The target, the ribonuclease P protein component from Candidatus Atelocyanobacterium thalassa: MGLPKNNRLRHYKAFKSVYKRGECYQSSQFIMHSLFDTNKNHQILPTQFGISISQKVSKKAIVRNYLKRQVKSVIRTFLPKIVSGYQVVIVVKKQPQVCQYNIFLREIKELLINAKIVYGY

The starting binder, a nanobody: QVQLVESGGGLVQAGASLRLSCAASGSLLSFPNFALGWYRQAPGKQRELVAAIYTPPGEINYADSVKGRFTISRDRAKNMVYLQMNSLKPEDTAVYYCNFNGYLRGKYYDSWGQGTQVTVSS

Structure prediction before any mutation:
């Protein structure tokens, strides 16, 4: 179960731009970069999310894919209240043990609130 | 539905100042964020951005041709958007339009005012 098509950050250049120009927010499990950006017609686009997990977090693709799915699932719960116009990269930090879904939910919620990317809190 | 009404256009000499106003009404607060801005269209040319405010986060964009001369601002209490135009040039002659755009639940919403004529004589 992935993110809706319009909420996916896809291009390498987009990831690089968010890393270079975006604001940085941190939690125990994640680093989040966010960049407010509009298209060349100055229209607000849907907020797009990319998830980055290095092999240093786990060499096993099945573990990295599991973590990525968990982050996507959390993001999906917030989509109805997401502010449009952002490009967001969530970097998963190395973890001593695979964390529970509820920890991911709490931390990603806090990151989104601190970045003012969700409303109604 | 967002409705936009411009005012403040007119005929002025080069170097003069003019302030455009846009009264916004309707369902703006239904959007968690949106853009309000000014576009202009000269005869025979395509409509182009002049200035926009994105709220949130409060970011402001200006066309290169107006930077340092024009200032966009918003009065949230009165639901007004202003364009202060200083050091006007004949090339600023155009119909100026107020615009709203927003994205909500998978759909774009785009509203335009009727336009107000600005004419700058040499």
């Amino acid at each position: 179960m992935g993110l809706p098509k319009n909420n996916r950050l896809r291009h390498y250049k987009a990831f690089k731009s968010v890393y270079k120009r975006g604001e940085c927010y941190q939690s125990s499990q994640f680093i989040m970069h966010s960049l407010f950006d509009t298209n060349k017609n100055h229209q607000i686009l849907p907020t797009q999310f990319g998830i980055s997990i290095s092999q240093k977090v786990s060499k096993k693709a099945i573990v990295r894919n599991y973590l990525k799915r968990q982050v996507k699932s959390v993001i999906r719960t917030f989509l109805p209240k997401i502010v449009s116009g952002y490009q967001v990269v969530i970097v998963v930090k190395k973890q001593p043990q695979v964390c529970q879904y509820n920890i991911f939910l709490r931390e990603i919620k806090e990151l989104l609130i601190n970045a003012k990317i969700v409303y109604g809190y | 539905q967002v409705q936009l009404v411009e005012s403040g256009g007119g005929l002025v000499q080069a170097g003069a100042s003019l302030r455009l106003s846009c009264a916004a009404s309707g369902s703006l607060l239904s959007f968690p964020n949106f853009a309000l801005g000014w576009y202009r269209q000269a005869p025979g040319k395509q409509r182009e951005l002049v200035a926009a405010i994105y709220t949130p986060p409060g970011e402001i964009n200006y066309a290169d041709s107006v930077k340092g001369r024009f200032t966009i601002s918003r009065d949230r209490a009165k639901n007004m958007v202003y364009l202060q135009m200083n050091s006007l040039k004949p090339e600023d002659t155009a119909v100026y339009y107020c615009n709203f755009n927003g994205y909500l639940r998978g759909k774009y919403y785009d509203s335009w005012g009727q336009g107000t004529q600005v004419t700058v004589s040499s």

The site consists mostly of target loops, beside a strand carrying Phe36. In the binder's CDR1, Pro32 rests on target Tyr119, Asn33 on Val83 and Ser84, and Ala35 on Ile44. In CDR2, Tyr54 and Pro57 meet target Phe36, while CDR3 reaches target Ile44 and Pro46 through Asn101 and Tyr103. Framework Leu49 lies against target His42.

Residues are numbered sequentially along each chain, without an antibody scheme, and every mutation is in the binder. All structures and effects on binding are a model's predictions, presumably reasonable but never measured.

Q: Round 1 combines N33H, E59H and Y108E. Asn33 lies against target Val83 and Ser84 and hydrogen-bonds to the Ser84 backbone, while Glu59 only grazes target Phe36, and Tyr108 target Ile44. How does the trio fare?

A: The predicted effect is negative, and the starting design remains the current lead. The variant cannot be placed reliably on the target. Disturbing the Asn33 hydrogen bond is one possible cause, but the three mutations cannot be separated.

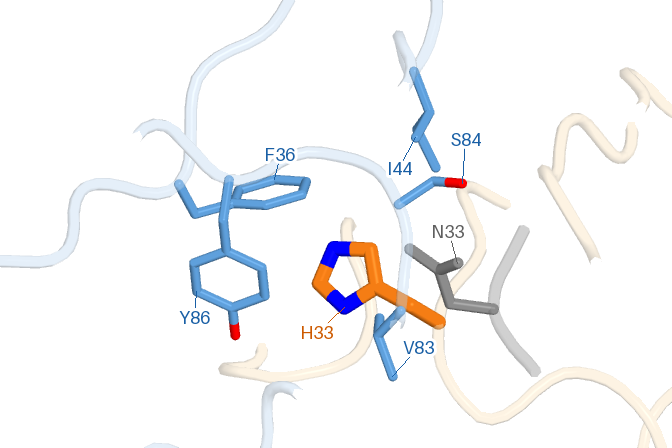
N33H, with the old side chain in gray, the new one in orange, and target residues including Val83 and Ser84 in blue. Dashes in these pictures mark polar contacts in a single prediction; the description keeps to bonds found in a majority of the models.

Q: Round 2 tries P32I, replacing the proline that rests on target Tyr119. What does isoleucine do here?

A: Its predicted effect is neutral, so it is not kept. Ile32 retains target Tyr119 and adds Lys81, Ile82 and Val83. Elsewhere, binder Pro56 meets target Val83, and binder Tyr103 meets target Ile44 and Leu45. A broader contact surface does not automatically improve predicted binding.

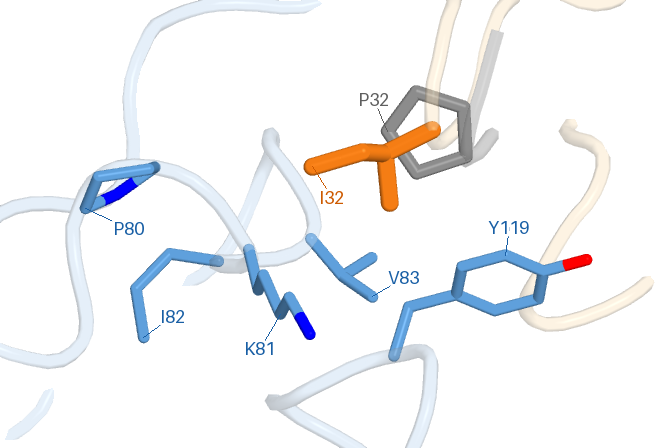
P32I beside target Lys81, Ile82, Val83 and Tyr119.

Q: In round 3, Y108R replaces a CDR3 tyrosine that just brushes target Ile44. What follows?

A: The predicted effect is roughly neutral, and the current lead stands. Arg108 lies along target Gln43 and hydrogen-bonds to the Ile44 backbone, and binder Asn101 also meets Gln43. The cost of ordering and desolvating a flexible, charged side chain may cancel these gains.

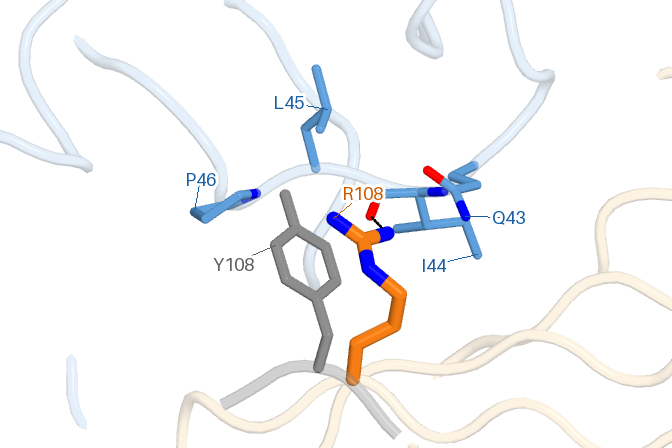
Y108R beside target Gln43, Ile44, Leu45 and Pro46.

Q: Round 4 returns to the proline on target Tyr119 with P32V. How does valine compare?

A: It has a negative predicted effect and is dropped. No dependable bound arrangement emerges. Valine is one carbon smaller than the tolerated isoleucine, so it may give up proline's rigidity without enough packing in return.

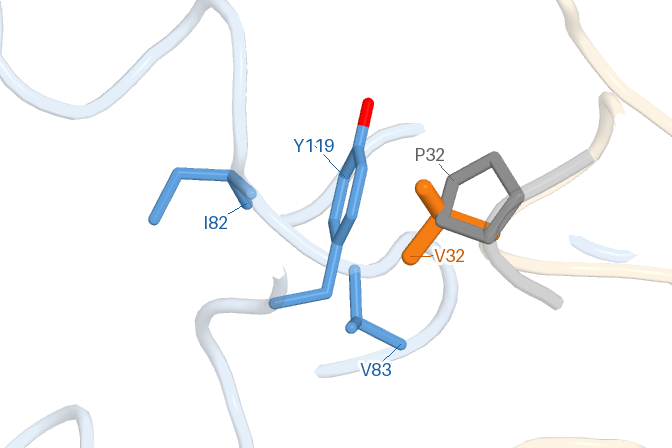
P32V, laid onto the earlier design's pose, near target Ile82, Val83 and Tyr119.

Q: Round 5 makes N33D, at the CDR1 asparagine that touches target Val83 and bonds to the Ser84 backbone. What comes of swapping amide for acid?

A: The predicted effect is negative, so Asn33 stays. The variant's placement is uncertain. Aspartate has nearly the same shape, but its side chain is charged and cannot donate a hydrogen bond, and either difference could suit this spot poorly.

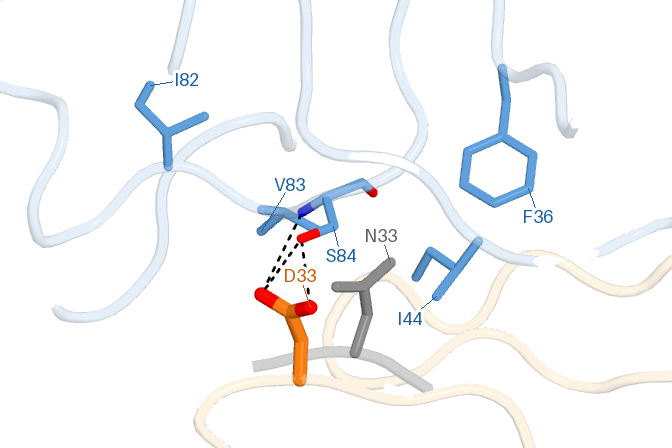
N33D near target Ile82, Val83 and Ser84.

Q: Round 6 brings N33T, Y54F and Y103H. Asn33 holds target Val83 and Ser84, Tyr54 spans target Phe36, Thr38, His42 and Ile44, and Tyr103 leans on target Pro46. What is the result?

A: Together they have a negative predicted effect, and none is kept. The model gives no trustworthy complex. A shorter reach at 33, the missing hydroxyl at 54 or the smaller ring at 103 could each contribute.

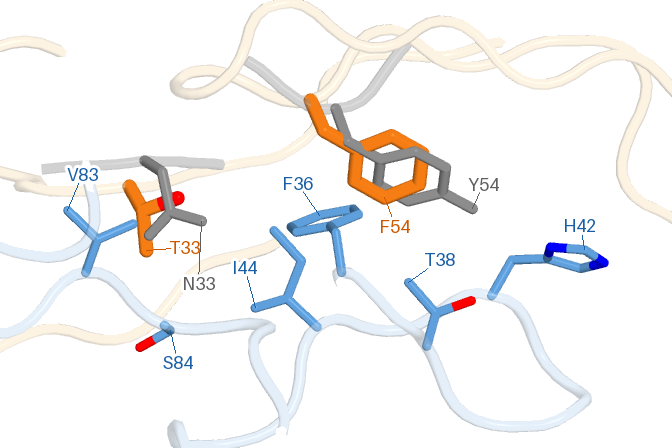
Y54F and N33T among target Phe36, Thr38, His42, Ile44, Val83 and Ser84.

Q: Round 7 applies Y54W, N61I and N101L. Tyr54 covers the patch around target Phe36, Asn61 skims target Thr38 and His42, and Asn101 hydrogen-bonds to the target's Ile44 backbone. How do these more hydrophobic residues do?

A: The current lead stays, because the predicted effect is negative. With no clear binding mode, the cause is open: tryptophan may crowd the patch, and neither aliphatic side chain can hydrogen-bond as asparagine does.

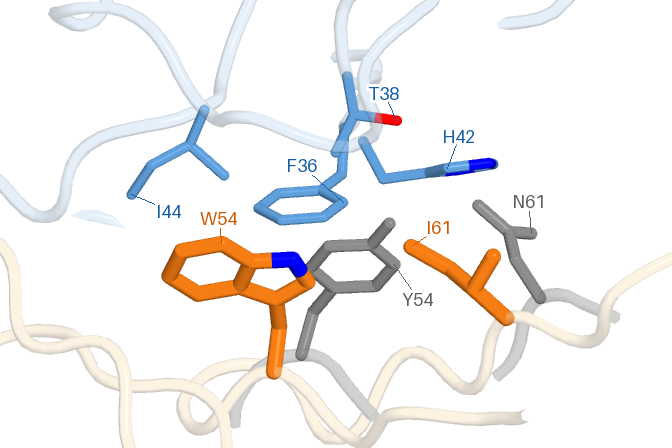
Y54W and N61I beside target Phe36, Thr38, His42 and Ile44.

Q: Round 8 tests Y54L alone, at the ring that contacts target Phe36, Thr38, His42 and Ile44. What happens with an aliphatic side chain there?

A: The predicted effect is negative, and Tyr54 is retained. The binder no longer settles convincingly on the site. Leucine lacks both the flat ring and the hydroxyl, which suggests that hydrophobicity alone does not satisfy this partly polar patch.

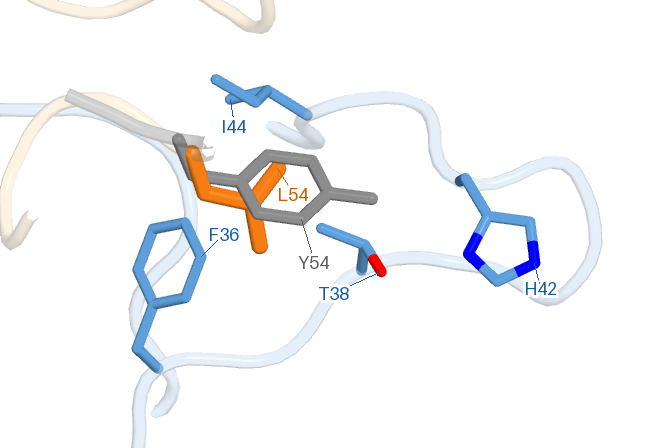
Y54L, superimposed on the earlier design's pose, with target Phe36, Thr38, His42 and Ile44.

Q: In round 9, P32K puts a charge in place of the proline touching target Tyr119. How does that turn out?

A: Lysine's predicted effect is negative, so proline stays. The new contacts cannot be read with confidence. A flexible cation may be ill suited to the hydrophobic target residues Ile82 and Val83, and to Lys81 beside them.

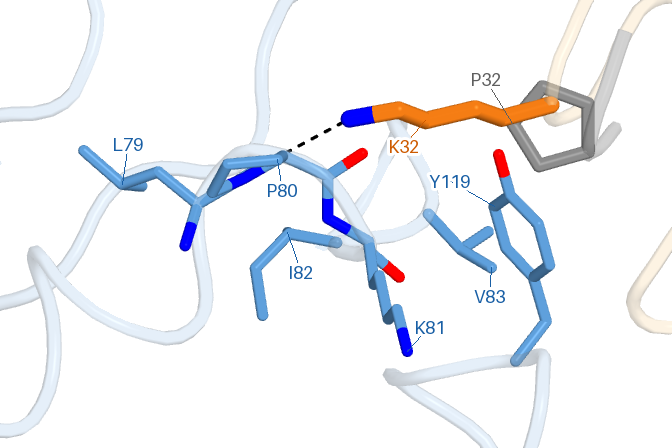
P32K near target Lys81, Ile82, Val83 and Tyr119.

Q: Round 10 joins P32L, N33Y and Y54L, changing the residues that meet target Tyr119, the Val83 and Ser84 pair, and the Phe36 patch, respectively. What do they do together?

A: The combination is set aside with a negative predicted effect, and its position on the target is unresolved. Y54L is already unfavorable alone, so this says little about the other two mutations.

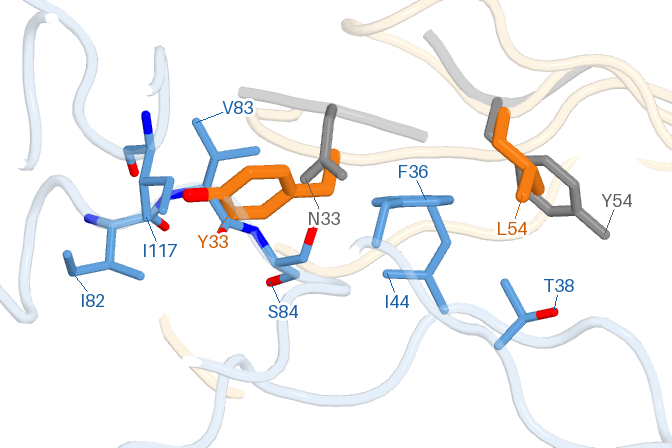
N33Y and Y54L, laid onto the earlier design's pose, near target Phe36, Ile44, Val83 and Ser84.

Q: Round 11 makes E59M, at a CDR2 glutamate that only grazes target Phe36. What does methionine do here?

A: The predicted effect is positive, and this variant becomes the current lead. Met59 packs against target Phe36, and binder Tyr103 gains contact with target Ser84. A flexible, nonpolar thioether is probably a better neighbor for an aromatic ring than a carboxylate that prefers water.

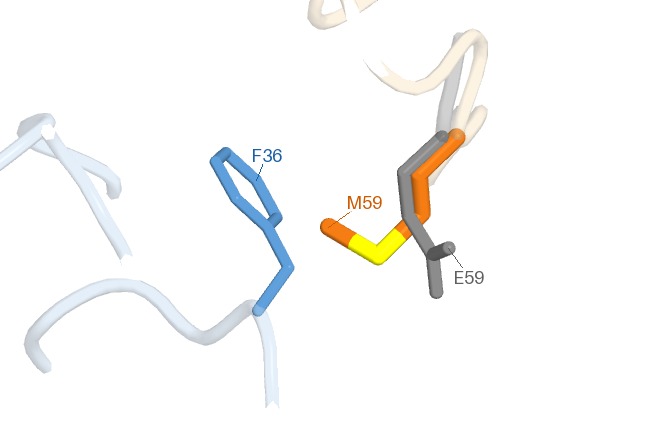
E59M beside target Phe36.

Q: Round 12 tries A35P. In the current lead, Ala35 has only light contact with target Ile44. How does proline fare?

A: Its predicted effect is strongly negative, so Ala35 stays. No reliable complex is found. So light a contact hardly explains the loss; more likely, proline's constrained backbone and missing amide hydrogen distort the binder at the end of CDR1.

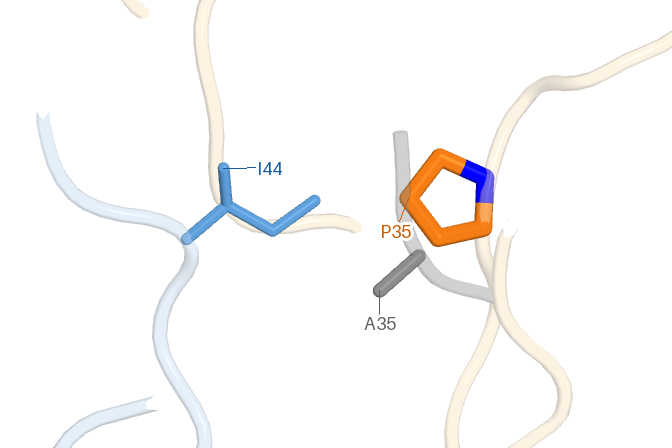
A35P, superimposed on the earlier design's pose, beside target Ile44.

Q: Round 13 isolates N101L, at the CDR3 asparagine bonded to the target's Ile44 backbone. What does this mutation do alone?

A: It is discarded with a strongly negative predicted effect, and the binder's placement becomes doubtful. Leucine is of similar size but has no polar group, so it may cover the target backbone while leaving it without a hydrogen-bond partner.

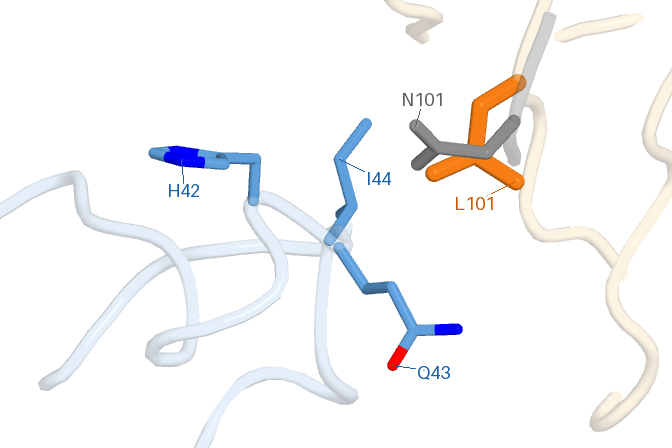
N101L beside target His42, Gln43 and Ile44.

Q: Round 14 combines Y54T, P57I and N101I. Tyr54 now touches target Phe36, Thr38 and Ile44 and bonds to the His42 backbone. Pro57 sits on target Phe36, and Asn101 bonds to target Ile44. What is the outcome?

A: The predicted effect is strongly negative, leaving the current lead unchanged. The model offers no credible docking. Two backbone hydrogen bonds and the packing around target Phe36 are put at risk together, so no single mutation can be blamed.

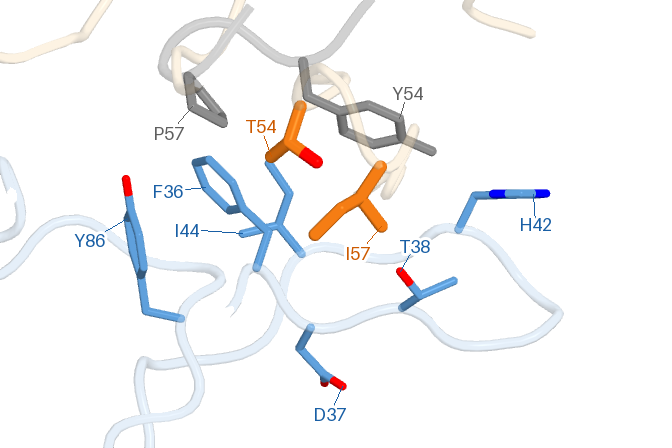
Y54T and P57I near target Phe36, Thr38, His42 and Ile44.

Q: In round 15, P56H replaces a CDR2 proline that scarcely reaches target Phe36. What follows?

A: A positive predicted effect makes this the current lead. His56 nestles against target Val83, Tyr86 and Lys116, hydrogen-bonding to Tyr86 and the Lys116 backbone. Binder Asn101 adds a bond to the target's His42 backbone, and binder Tyr103 meets target Leu45 and bonds through its own backbone to Ser84, although binder Asn33 loses its packing there. The imidazole probably helps by combining a flat surface with two polar nitrogens.

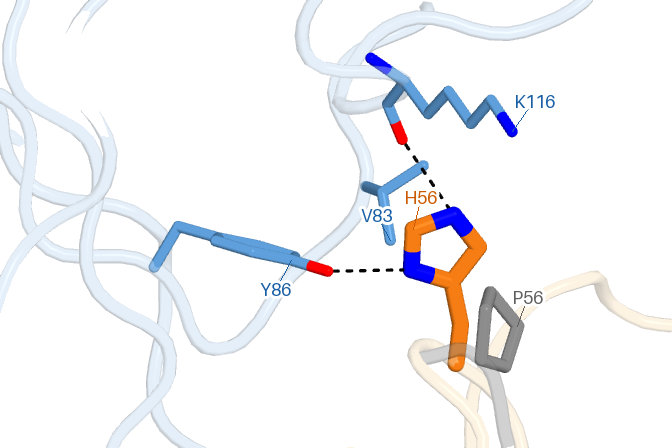
P56H among target Val83, Tyr86 and Lys116.

Q: Round 16 brings F34I, Y103N and Y108F. Phe34 brushes target Ile44. Tyr103 contacts target Leu45, Pro46 and Ser84, with its backbone bonded to the last, and Tyr108 now touches and hydrogen-bonds to target Gln43. How does this set do?

A: The predicted effect is positive, and all three enter the current lead. Ile34 still only brushes target Ile44, Asn103 keeps the tyrosine's contacts and adds Ile44, and Phe108 stays on target Gln43 without the hydrogen bond. Binder Pro32 gains target Val83, while binder Asn101 loses its bond to target His42. Smaller side chains may let the loops seat more closely, but the credit belongs to the set.

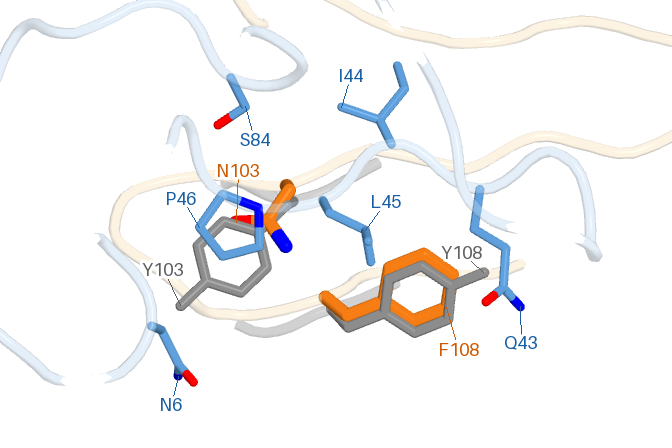
Y103N and Y108F near target Gln43, Ile44, Leu45, Pro46 and Ser84.

Q: Round 17 tests H56K. His56 contacts target Val83, Tyr86 and Lys116 and hydrogen-bonds to the latter two. How does lysine compare?

A: Here the predicted effect is strongly negative, so His56 stays. Lys56 touches only target Val83, and both hydrogen bonds disappear. Lysine probably cannot reproduce the ring's geometry, and its charge may be unwelcome near target Lys116.

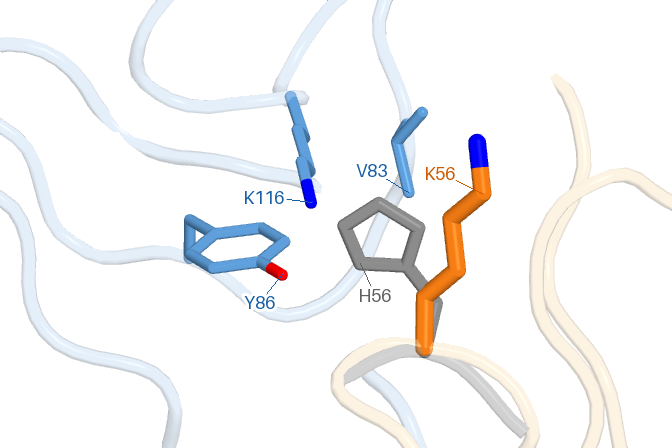
H56K among target Val83, Tyr86 and Lys116.

Q: Round 18 makes N103R. Asn103 lies against target Ile44, Leu45, Pro46 and Ser84, and its backbone bonds to Ser84. What does arginine do?

A: Its predicted effect is negative, and Asn103 is retained. Arg103 still touches target Leu45, Pro46 and Ser84, but trades the Ser84 hydrogen bond for one to the Ile44 backbone. Binder Asn33 gains target Ile44, whereas binder Tyr54 loses it and binder Pro32 loses target Val83. The long side chain may shift the binder enough to loosen its other loops.

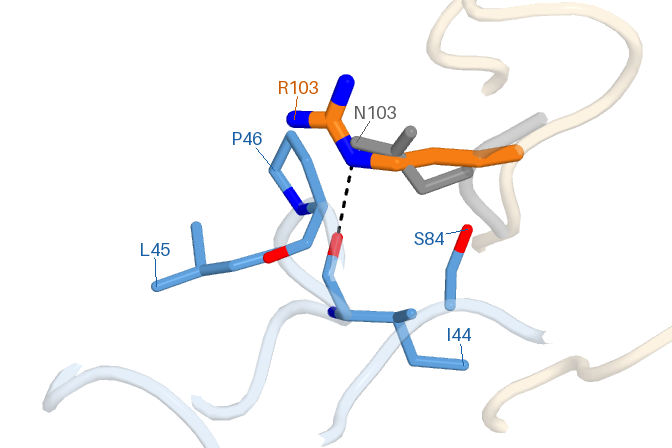
N103R beside target Ile44, Leu45, Pro46 and Ser84.

Q: Which design is best overall?

A: The design from round 16, carrying F34I, P56H, E59M, Y103N and Y108F. Relative to the start, their combined predicted effect is strongly positive, though the modelled interface is only moderately certain.

Its sequence: QVQLVESGGGLVQAGASLRLSCAASGSLLSFPNIALGWYRQAPGKQRELVAAIYTHPGMINYADSVKGRFTISRDRAKNMVYLQMNSLKPEDTAVYYCNFNGNLRGKFYDSWGQGTQVTVSS

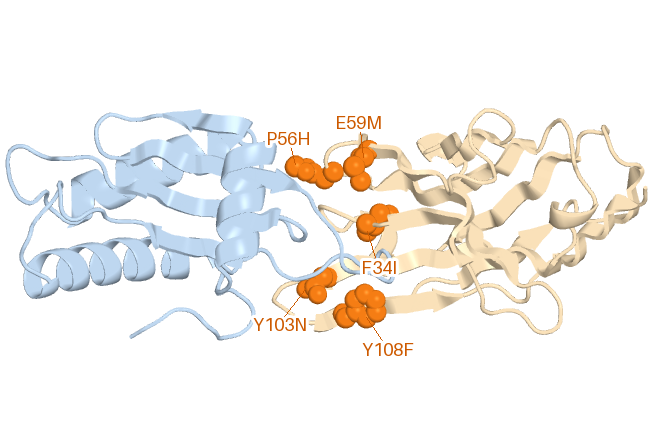
The whole final complex, with the target in pale blue, the binder in pale orange, and side chains that differ from the start as orange spheres.

Q: What does this target want from a binder?

A: The predictions favor hydrogen bonds to the target's loop backbone, surrounded by packing on its Phe36, Ile44 and Val83. Four binder residues supply those bonds: Asn33 to target Ser84, Tyr54 to His42, His56 to Lys116, and Asn101 to Ile44. That points to neutral amides at 33 and 101, and rings with polar groups at 54 and 56, where histidine also bonds to target Tyr86.

Around them, the predictions favor nonpolar methionine at binder position 59, joining Pro57 on target Phe36, and proline or isoleucine at 32. Compact Asn103 fits between two target loops, although its advantage over tyrosine is seen only together with Ile34 and Phe108.

In the binder, the predictions argue against leucine at 54, aspartate at 33, valine or lysine at 32, and arginine at 103, and most strongly against proline at 35, lysine at 56 and leucine at 101. Both single mutations with a positive predicted effect replace residues that hardly reach the target, so the favored approach is to preserve the existing backbone hydrogen bonds and build new contacts from underused CDR2 positions beside them.